# Designing a nanobody against a Tse2 toxin domain protein

Our target was a Tse2 ADP-ribosyltransferase toxin domain-containing protein from Cyanophyceae.

Target sequence: MEPKESVNGLKQVVLSTTLYTFGNKQSPRTPRQGKDIAVENNQVQPTQPPTGASTFADIDSAPLTGHYHRLEKNTLLPEGLDVIADGRDVGGPHSPTHHTIYPNRKMLFTEFVDKFLNSGWVYVGKKELK

Starting nanobody: AVQLQASGGGFVQPGGSLRLSCAASGFTDDLLMMGWFRQAPGKEREFVSAINMYTGKTYYADSVKGRFTISRDNSKNTVYLQMNSLRAEDTATYYCAAVERTRGRVSAEFDYWGQGTQVTVSS

Co-folded model of the target and the binder:
């Protein structure tokens, strides 16, 4: 019987909920060094709690406006990425429905950004003030 | 109990083709994704390909893109991996794996695995 966990750190996961993230018309914004995720020697790594790129399961719950993109549930994330729900709605420290997409192993920051941006995001439109 | 039965492996010359099959049993409608991983002796298991069982969206490792094609037959709960232009480095045990639909979790993993089928590419 094979173990349930990823073999030797090659973890690849399927997204269980549709997520939204902000950016410009062309792409989601890049996670910010030092604000969204700590970078040391050009590398990022798993932390407790996880840090990474900000997303929301409900775009209206996000405290932001502007262009946004959608990542459909049931999408296979690139190897090395995982996701955690960490909004106040589930007892986390972030705005309601916030999810962090994070590196599940040590990698270059540029690798993390590339994997995040190439996860299959589709442009949706612009969220306006209500 | 979910079971995955992989078949179709064998010996083939470089440049040749093989078609792998994986039949799932014990599932009703709970499979989200099925796919293939491979492991050569002394190496870590690596992702090869996957297909979403509802939408048909396919995924490929860069090393096989353009040479391998994954497909599904939902009437038989079966997925296929057509492997063309095979190379010596494709030699491995190929494992079928599946993701069950999750409830209440934010991500899902490949929790179900078959026993594997051997593919050997050798002149």
């Amino acid at each position: 019987m094979e173990p349930k966990e990823s073999v030797n750190g090659l973890k690849q996961v399927v997204l269980s909920t549709t997520l939204y993230t902000f950016g410009n018309k062309q792409s989601p914004r890049t996670p910010r060094q030092g604000k969204d995720i700590a970078v040391e020697n050009n590398q990022v790594q798993p932390t407790q709690p996880p840090t990474g790129a900000s997303t929301f399961a409900d775009i209206d719950s996000a405290p932001l406006t502007g262009h946004y993109h959608r990542l459909e549930k049931n999408t296979l994330l690139p190897e090395g990425l995982d996701v955690i729900a960490d909004g106040r709605d589930v007892g986390g420290p972030h705005s309601p429905t916030h999810h962090t997409i994070y590196p599940n192993r040590k990698m270059l920051f540029t690798e993390f950004v590339d994997k995040f941006l190439n996860s299959g995001w589709v442009y949706v439109g612009k969220k306006e003030l209500k | 109990a979910v079971q995955l039965q992989a078949s179709g492996g064998g010996f083939v010359q470089p440049g040749g083709s093989l078609r792998l099959s994986c039949a799932a049993s014990g599932f009703t409608d709970d499979l989200l994704m099925m796919g293939w991983f491979r492991q050569a002796p002394g190496k870590e298991r690596e992702f090869v390909s996957a297909i979403n069982m509802y939408t048909g969206k396919t995924y490929y490792a860069d090393s096989v893109k353009g040479r391998f094609t994954i497909s599904r037959d939902n009437s038989k709960n079966t997925v296929y991996l057509q492997m063309n232009s095979l190379r010596a480095e494709d030699t491995a045990t190929y494992y079928c794996a599946a993701v069950e639909r999750t409830r209440g979790r934010v991500s899902a993993e490949f929790d179900y695995w078959g026993q594997g089928t051997q593919v050997t590419v050798s002149s």

All the structures and binding outcomes here were computed predictions, and none was measured in an experiment.

## CDR3 and the surface around target Val14 and Leu76

Let's begin in the binder's CDR3 with Thr102Val, numbering residues sequentially along each chain. This swap was predicted to be deleterious. Threonine had made a hydrogen bond to target Ser16, and with valine the nanobody could no longer be placed with confidence. Valine has nearly the same shape but no hydroxyl, so the missing polar group was the likely cause.

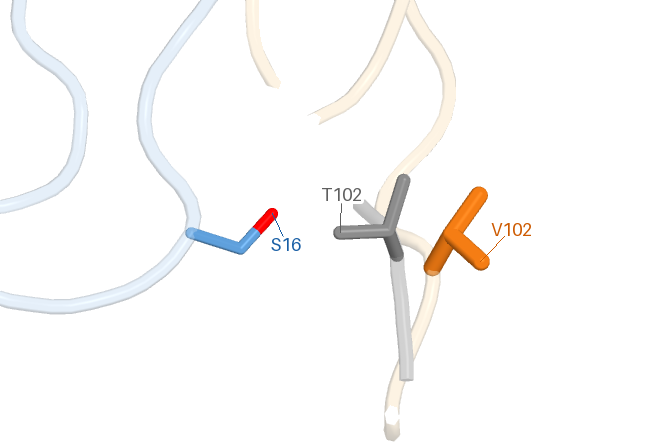
Thr102Val is shown beside target Ser16, with the old side chain in gray, the new one in orange and the target in blue. In every panel, a dashed line is a polar contact in that particular model; the discussion ignores those that don't recur across predictions.

Met33Ile, in CDR1, was predicted to bind far more weakly than the starting design. Methionine had rested against target Val14 and Leu76, whereas the isoleucine variant gave no reliable complex. Both side chains are hydrophobic, which suggested that methionine's reach and flexibility mattered too.

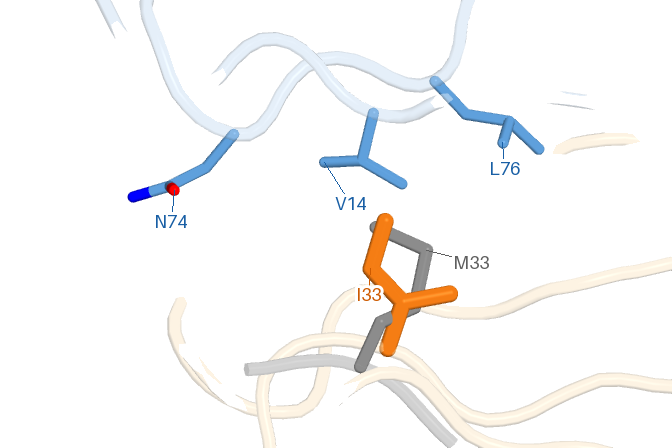
Met33Ile is shown with target Val14, Asn74 and Leu76.

In CDR2, Tyr59Asn was far inferior by the score. Tyrosine had done two jobs at target Leu76, lying against the residue and hydrogen bonding to its backbone. Asparagine can form hydrogen bonds but was probably too short for either job, although its modelled complex was too uncertain to tell us.

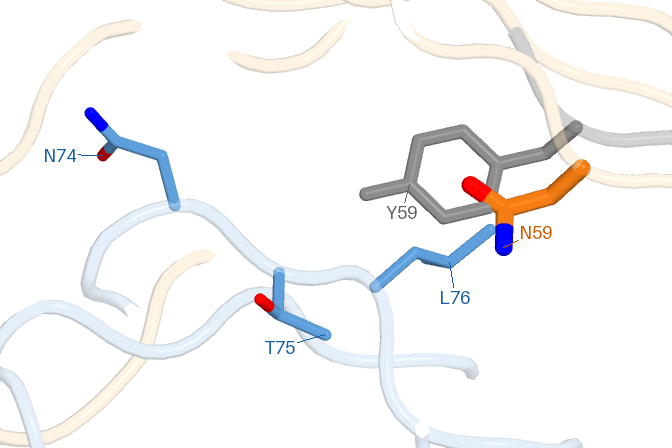
Tyr59Asn appears with target Asn74, Thr75 and Leu76.

Back in CDR3, predicted affinity was much lower with Val106Met. Valine had paired its backbone with that of target Ser16 while touching Val83, Ile84 and Ala85 on a target strand. No dependable arrangement emerged with methionine, whose long, flexible chain may have been a poor substitute for a compact, branched one.

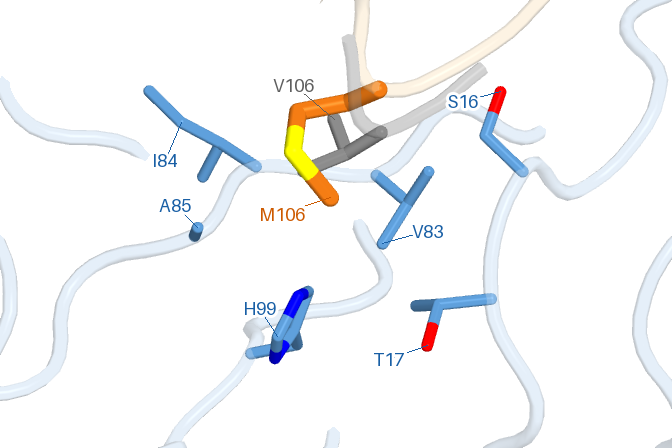
Val106Met is drawn among target Ser16, Val83, Ile84 and Ala85.

Next door, Ser107Phe was predicted to be strongly deleterious. Serine had touched target Val13 and hydrogen bonded to target Asp82, with its backbone bonding to target Ser16. Phenylalanine left the binding geometry unresolved. One reasonable inference was that its nonpolar ring deprived the aspartate of a polar partner.

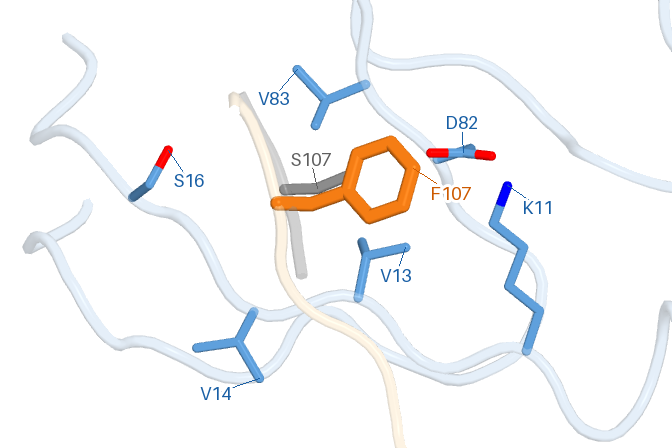
Ser107Phe is shown with target Lys11, Val13, Ser16 and Asp82.

Tyr59His, also made on the starting design, was predicted to bind much more weakly. Histidine offered both a ring and hydrogen bonding groups, yet it yielded no trustworthy complex. Being shorter than tyrosine, it may have been unable to reach the backbone of target Leu76.

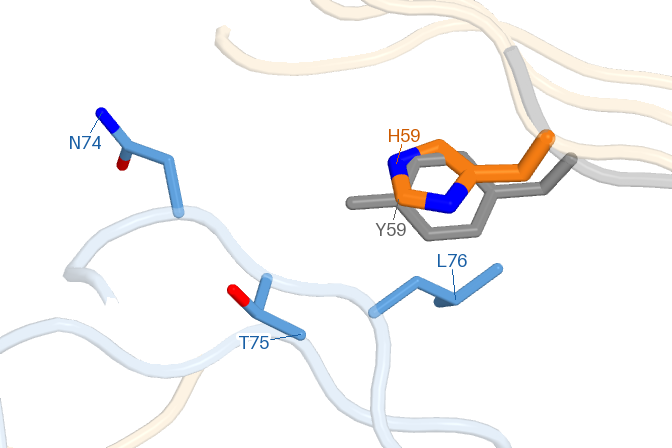
Tyr59His is drawn beside target Asn74, Thr75 and Leu76.

The CDR3 variant Val99Leu was inferior by the score. Valine had sat against target Val14, and leucine made the nanobody's placement doubtful. The swap added a carbon and moved the branch outward, perhaps more than that spot could accommodate.

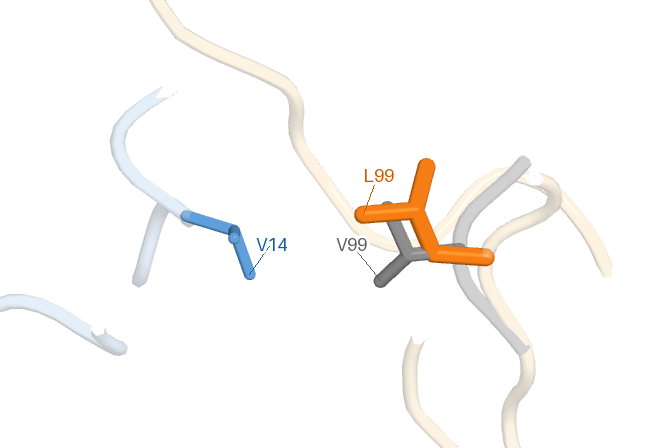
Val99Leu appears next to target Val14.

With Asn52Arg, in CDR2, predicted affinity was far lower. Asparagine had only grazed target Asn74, and the arginine variant had no convincing bound structure, so the contacts did not explain the loss. Added bulk or charge could have been responsible. The starting nanobody remained the best design so far.

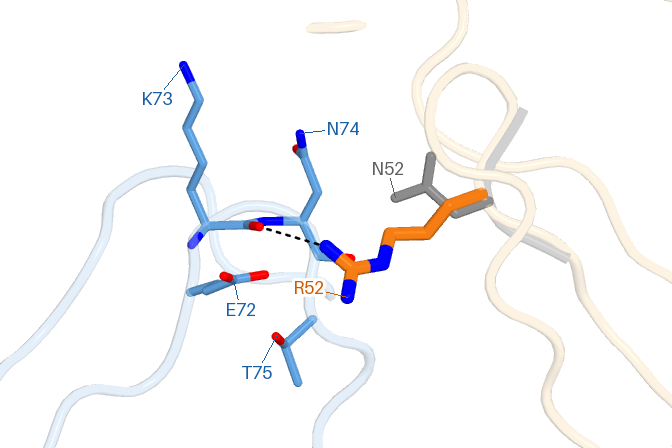
Asn52Arg is shown with target Glu72, Lys73, Asn74 and Thr75.

## CDR3 along the target's Asp82 to Ala85 strand

Now consider Ser107Arg, in CDR3. It was predicted to bind more tightly and became the best design so far. Arginine kept serine's contact with target Val13 and its backbone hydrogen bond to target Ser16. Where serine had hydrogen bonded to target Asp82, arginine formed a salt bridge, and it also lay against that aspartate and target Val83.

Those gains apparently outweighed bringing a positive charge close to target Lys11. Recall that phenylalanine, also large, had fared badly here. The difference probably lay in arginine's flexible stem and charged tip, which suited a mixed hydrophobic and acidic patch.

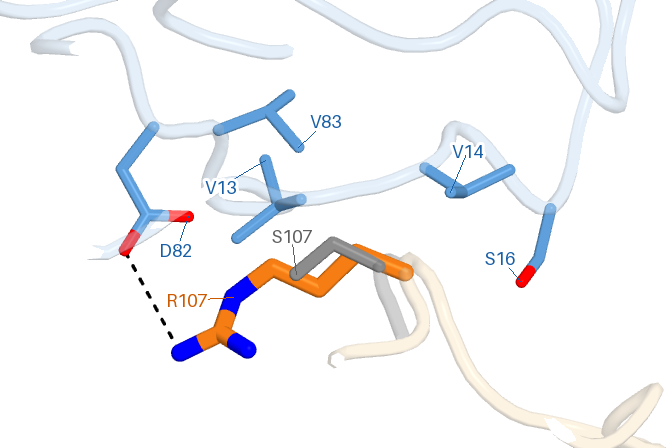
Ser107Arg is drawn with target Val13, Ser16, Asp82 and Val83.

With Arg107 carried forward, Val106Asn was predicted to be deleterious. In this background, valine touched target Val83 and shared a backbone hydrogen bond with target Ser16. Asparagine preserved the bond but lost the packing, as a polar side chain might on a hydrophobic surface. Elsewhere, binder Arg45 met target Leu10, while binder Val99 parted from target Val14.

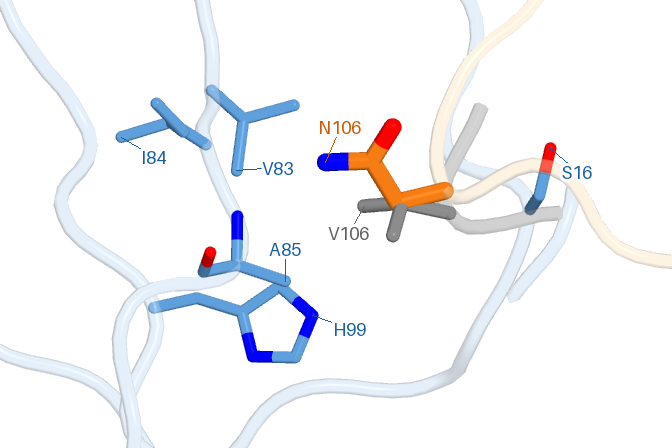
Val106Asn appears among target Ser16, Val83, Ile84 and Ala85.

Val106Phe was inferior by the score to the best design so far. Phenylalanine retained valine's contacts and also reached target Ile84, Ala85 and His99. Farther away, binder Arg45 touched target Val7, binder Asn52 bonded to the backbone of target Asn74, and binder Glu109 met target Lys11.

However, packing was lost between binder Val99 and target Val14, and between binder Arg107 and target Asp82. The ring may have shifted the loop at its neighbours' expense, a reminder that more contacts need not mean a better fit.

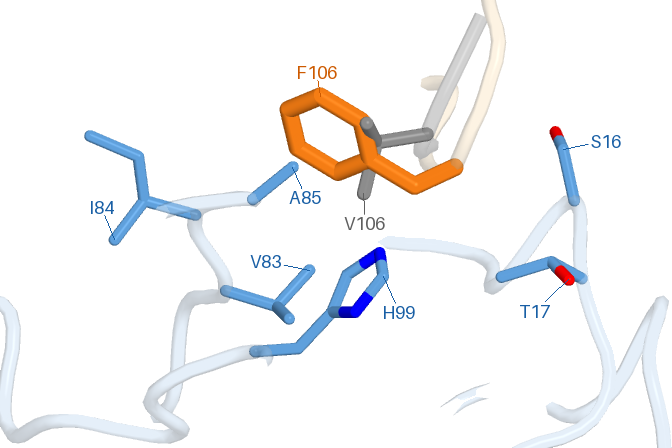
Val106Phe is shown with target Ser16, Val83, Ile84, Ala85 and His99.

## CDR2 beside target Leu76

Returning to CDR2, Tyr59Phe gave much lower predicted affinity than the Arg107 design. Phenylalanine retained the ring that had leaned on target Leu76 and lacked only the hydroxyl, yet the complex became uncertain. This was our most direct hint that tyrosine's hydrogen bond to the target backbone mattered.

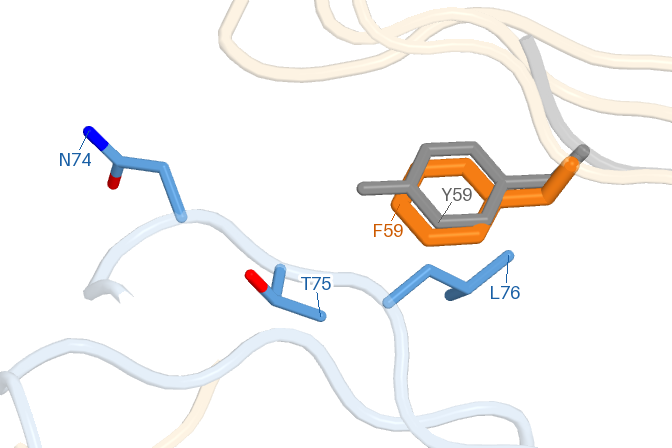
Tyr59Phe appears beside target Asn74, Thr75 and Leu76.

At the same position, Tyr59Val was predicted to be highly deleterious. No credible binding mode was found. Valine had neither the ring nor the hydroxyl, so it presumably gave up both of tyrosine's interactions with target Leu76.

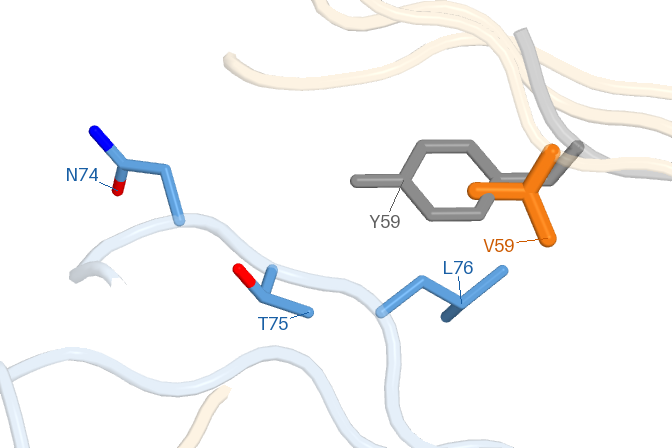
Tyr59Val is drawn with target Asn74, Thr75 and Leu76.

## CDR3 along the target's Val14 to Ser16 loop

In CDR3, Val106Pro was predicted to bind more weakly than the best design so far. The backbone hydrogen bond with target Ser16 survived, but the contact with target Val83 disappeared. Proline's constrained ring probably could not fill the space as valine had, and Val106 stayed.

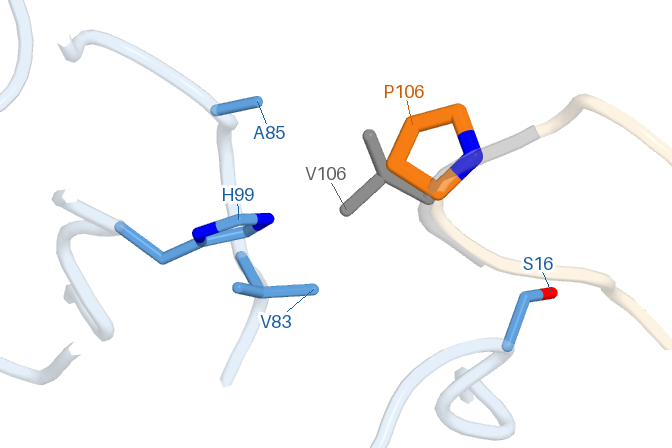
Val106Pro is shown among target Ser16, Val83, Ala85 and His99.

Two residues along, Ala108Tyr was predicted to be strongly beneficial, and it was kept alongside Arg107. Alanine had contributed only a backbone hydrogen bond with target Val14. Tyrosine held that bond and added packing against target Val14, Leu15 and Ser16, plausibly covering surface that a methyl group could not reach.

Nearby contacts changed too. Binder Val106 gained a hydrogen bond from its backbone to target Ser16 but left target Val83, and binder Arg107 stopped packing against target Asp82 while keeping the salt bridge. Binder Thr102 lost its hydrogen bond to target Ser16, so that bond appeared dispensable in this setting.

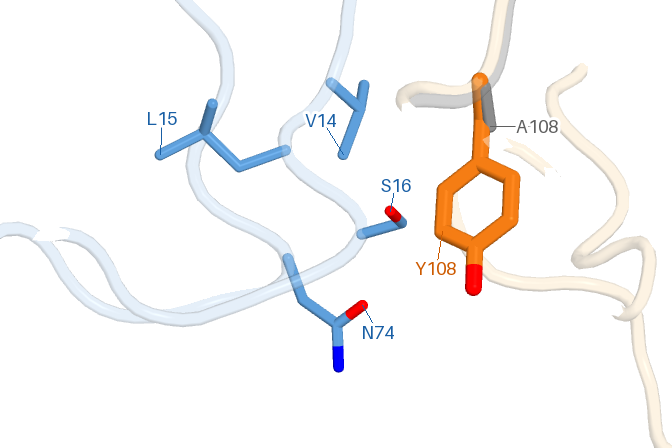
Ala108Tyr is drawn with target Val14, Leu15, Ser16 and Asn74.

## The whole interface

The best design overall combined Ser107Arg and Ala108Tyr, and its predicted affinity was far higher than that of the starting nanobody. Its interface was modelled with confidence.

Final nanobody: AVQLQASGGGFVQPGGSLRLSCAASGFTDDLLMMGWFRQAPGKEREFVSAINMYTGKTYYADSVKGRFTISRDNSKNTVYLQMNSLRAEDTATYYCAAVERTRGRVRYEFDYWGQGTQVTVSS

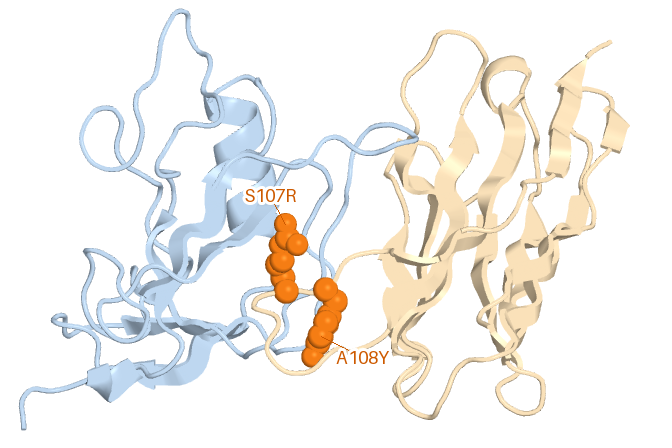
The final complex is shown with the target in pale blue, the binder in pale orange and the side chains from Ser107Arg and Ala108Tyr as orange spheres.

So what did this target want from a binder? The predictions favored a CDR3 whose backbone hydrogen bonded to target Val14 and Ser16. On that footing, they favored a long, positive arginine at binder position 107 to pair with target Asp82, and a broad, aromatic tyrosine at 108 to cover target Val14 through Ser16.

Around target Leu76, they favored keeping binder Tyr59, hydroxyl included, and the flexible, hydrophobic Met33. Binder Phe47 and Phe110 also touched that leucine, though neither was varied. Compact valines were preferred at binder positions 99 and 106.

As for what to avoid in the binder, the predictions went against every replacement tried at 59 and 106, along with isoleucine at 33, arginine at 52, leucine at 99 and phenylalanine at 107. Removing the hydroxyl at 102 was also disfavored, at least in the starting design. Larger side chains were favored only at 107 and 108, where their chemistry appeared to match the target surface beside them.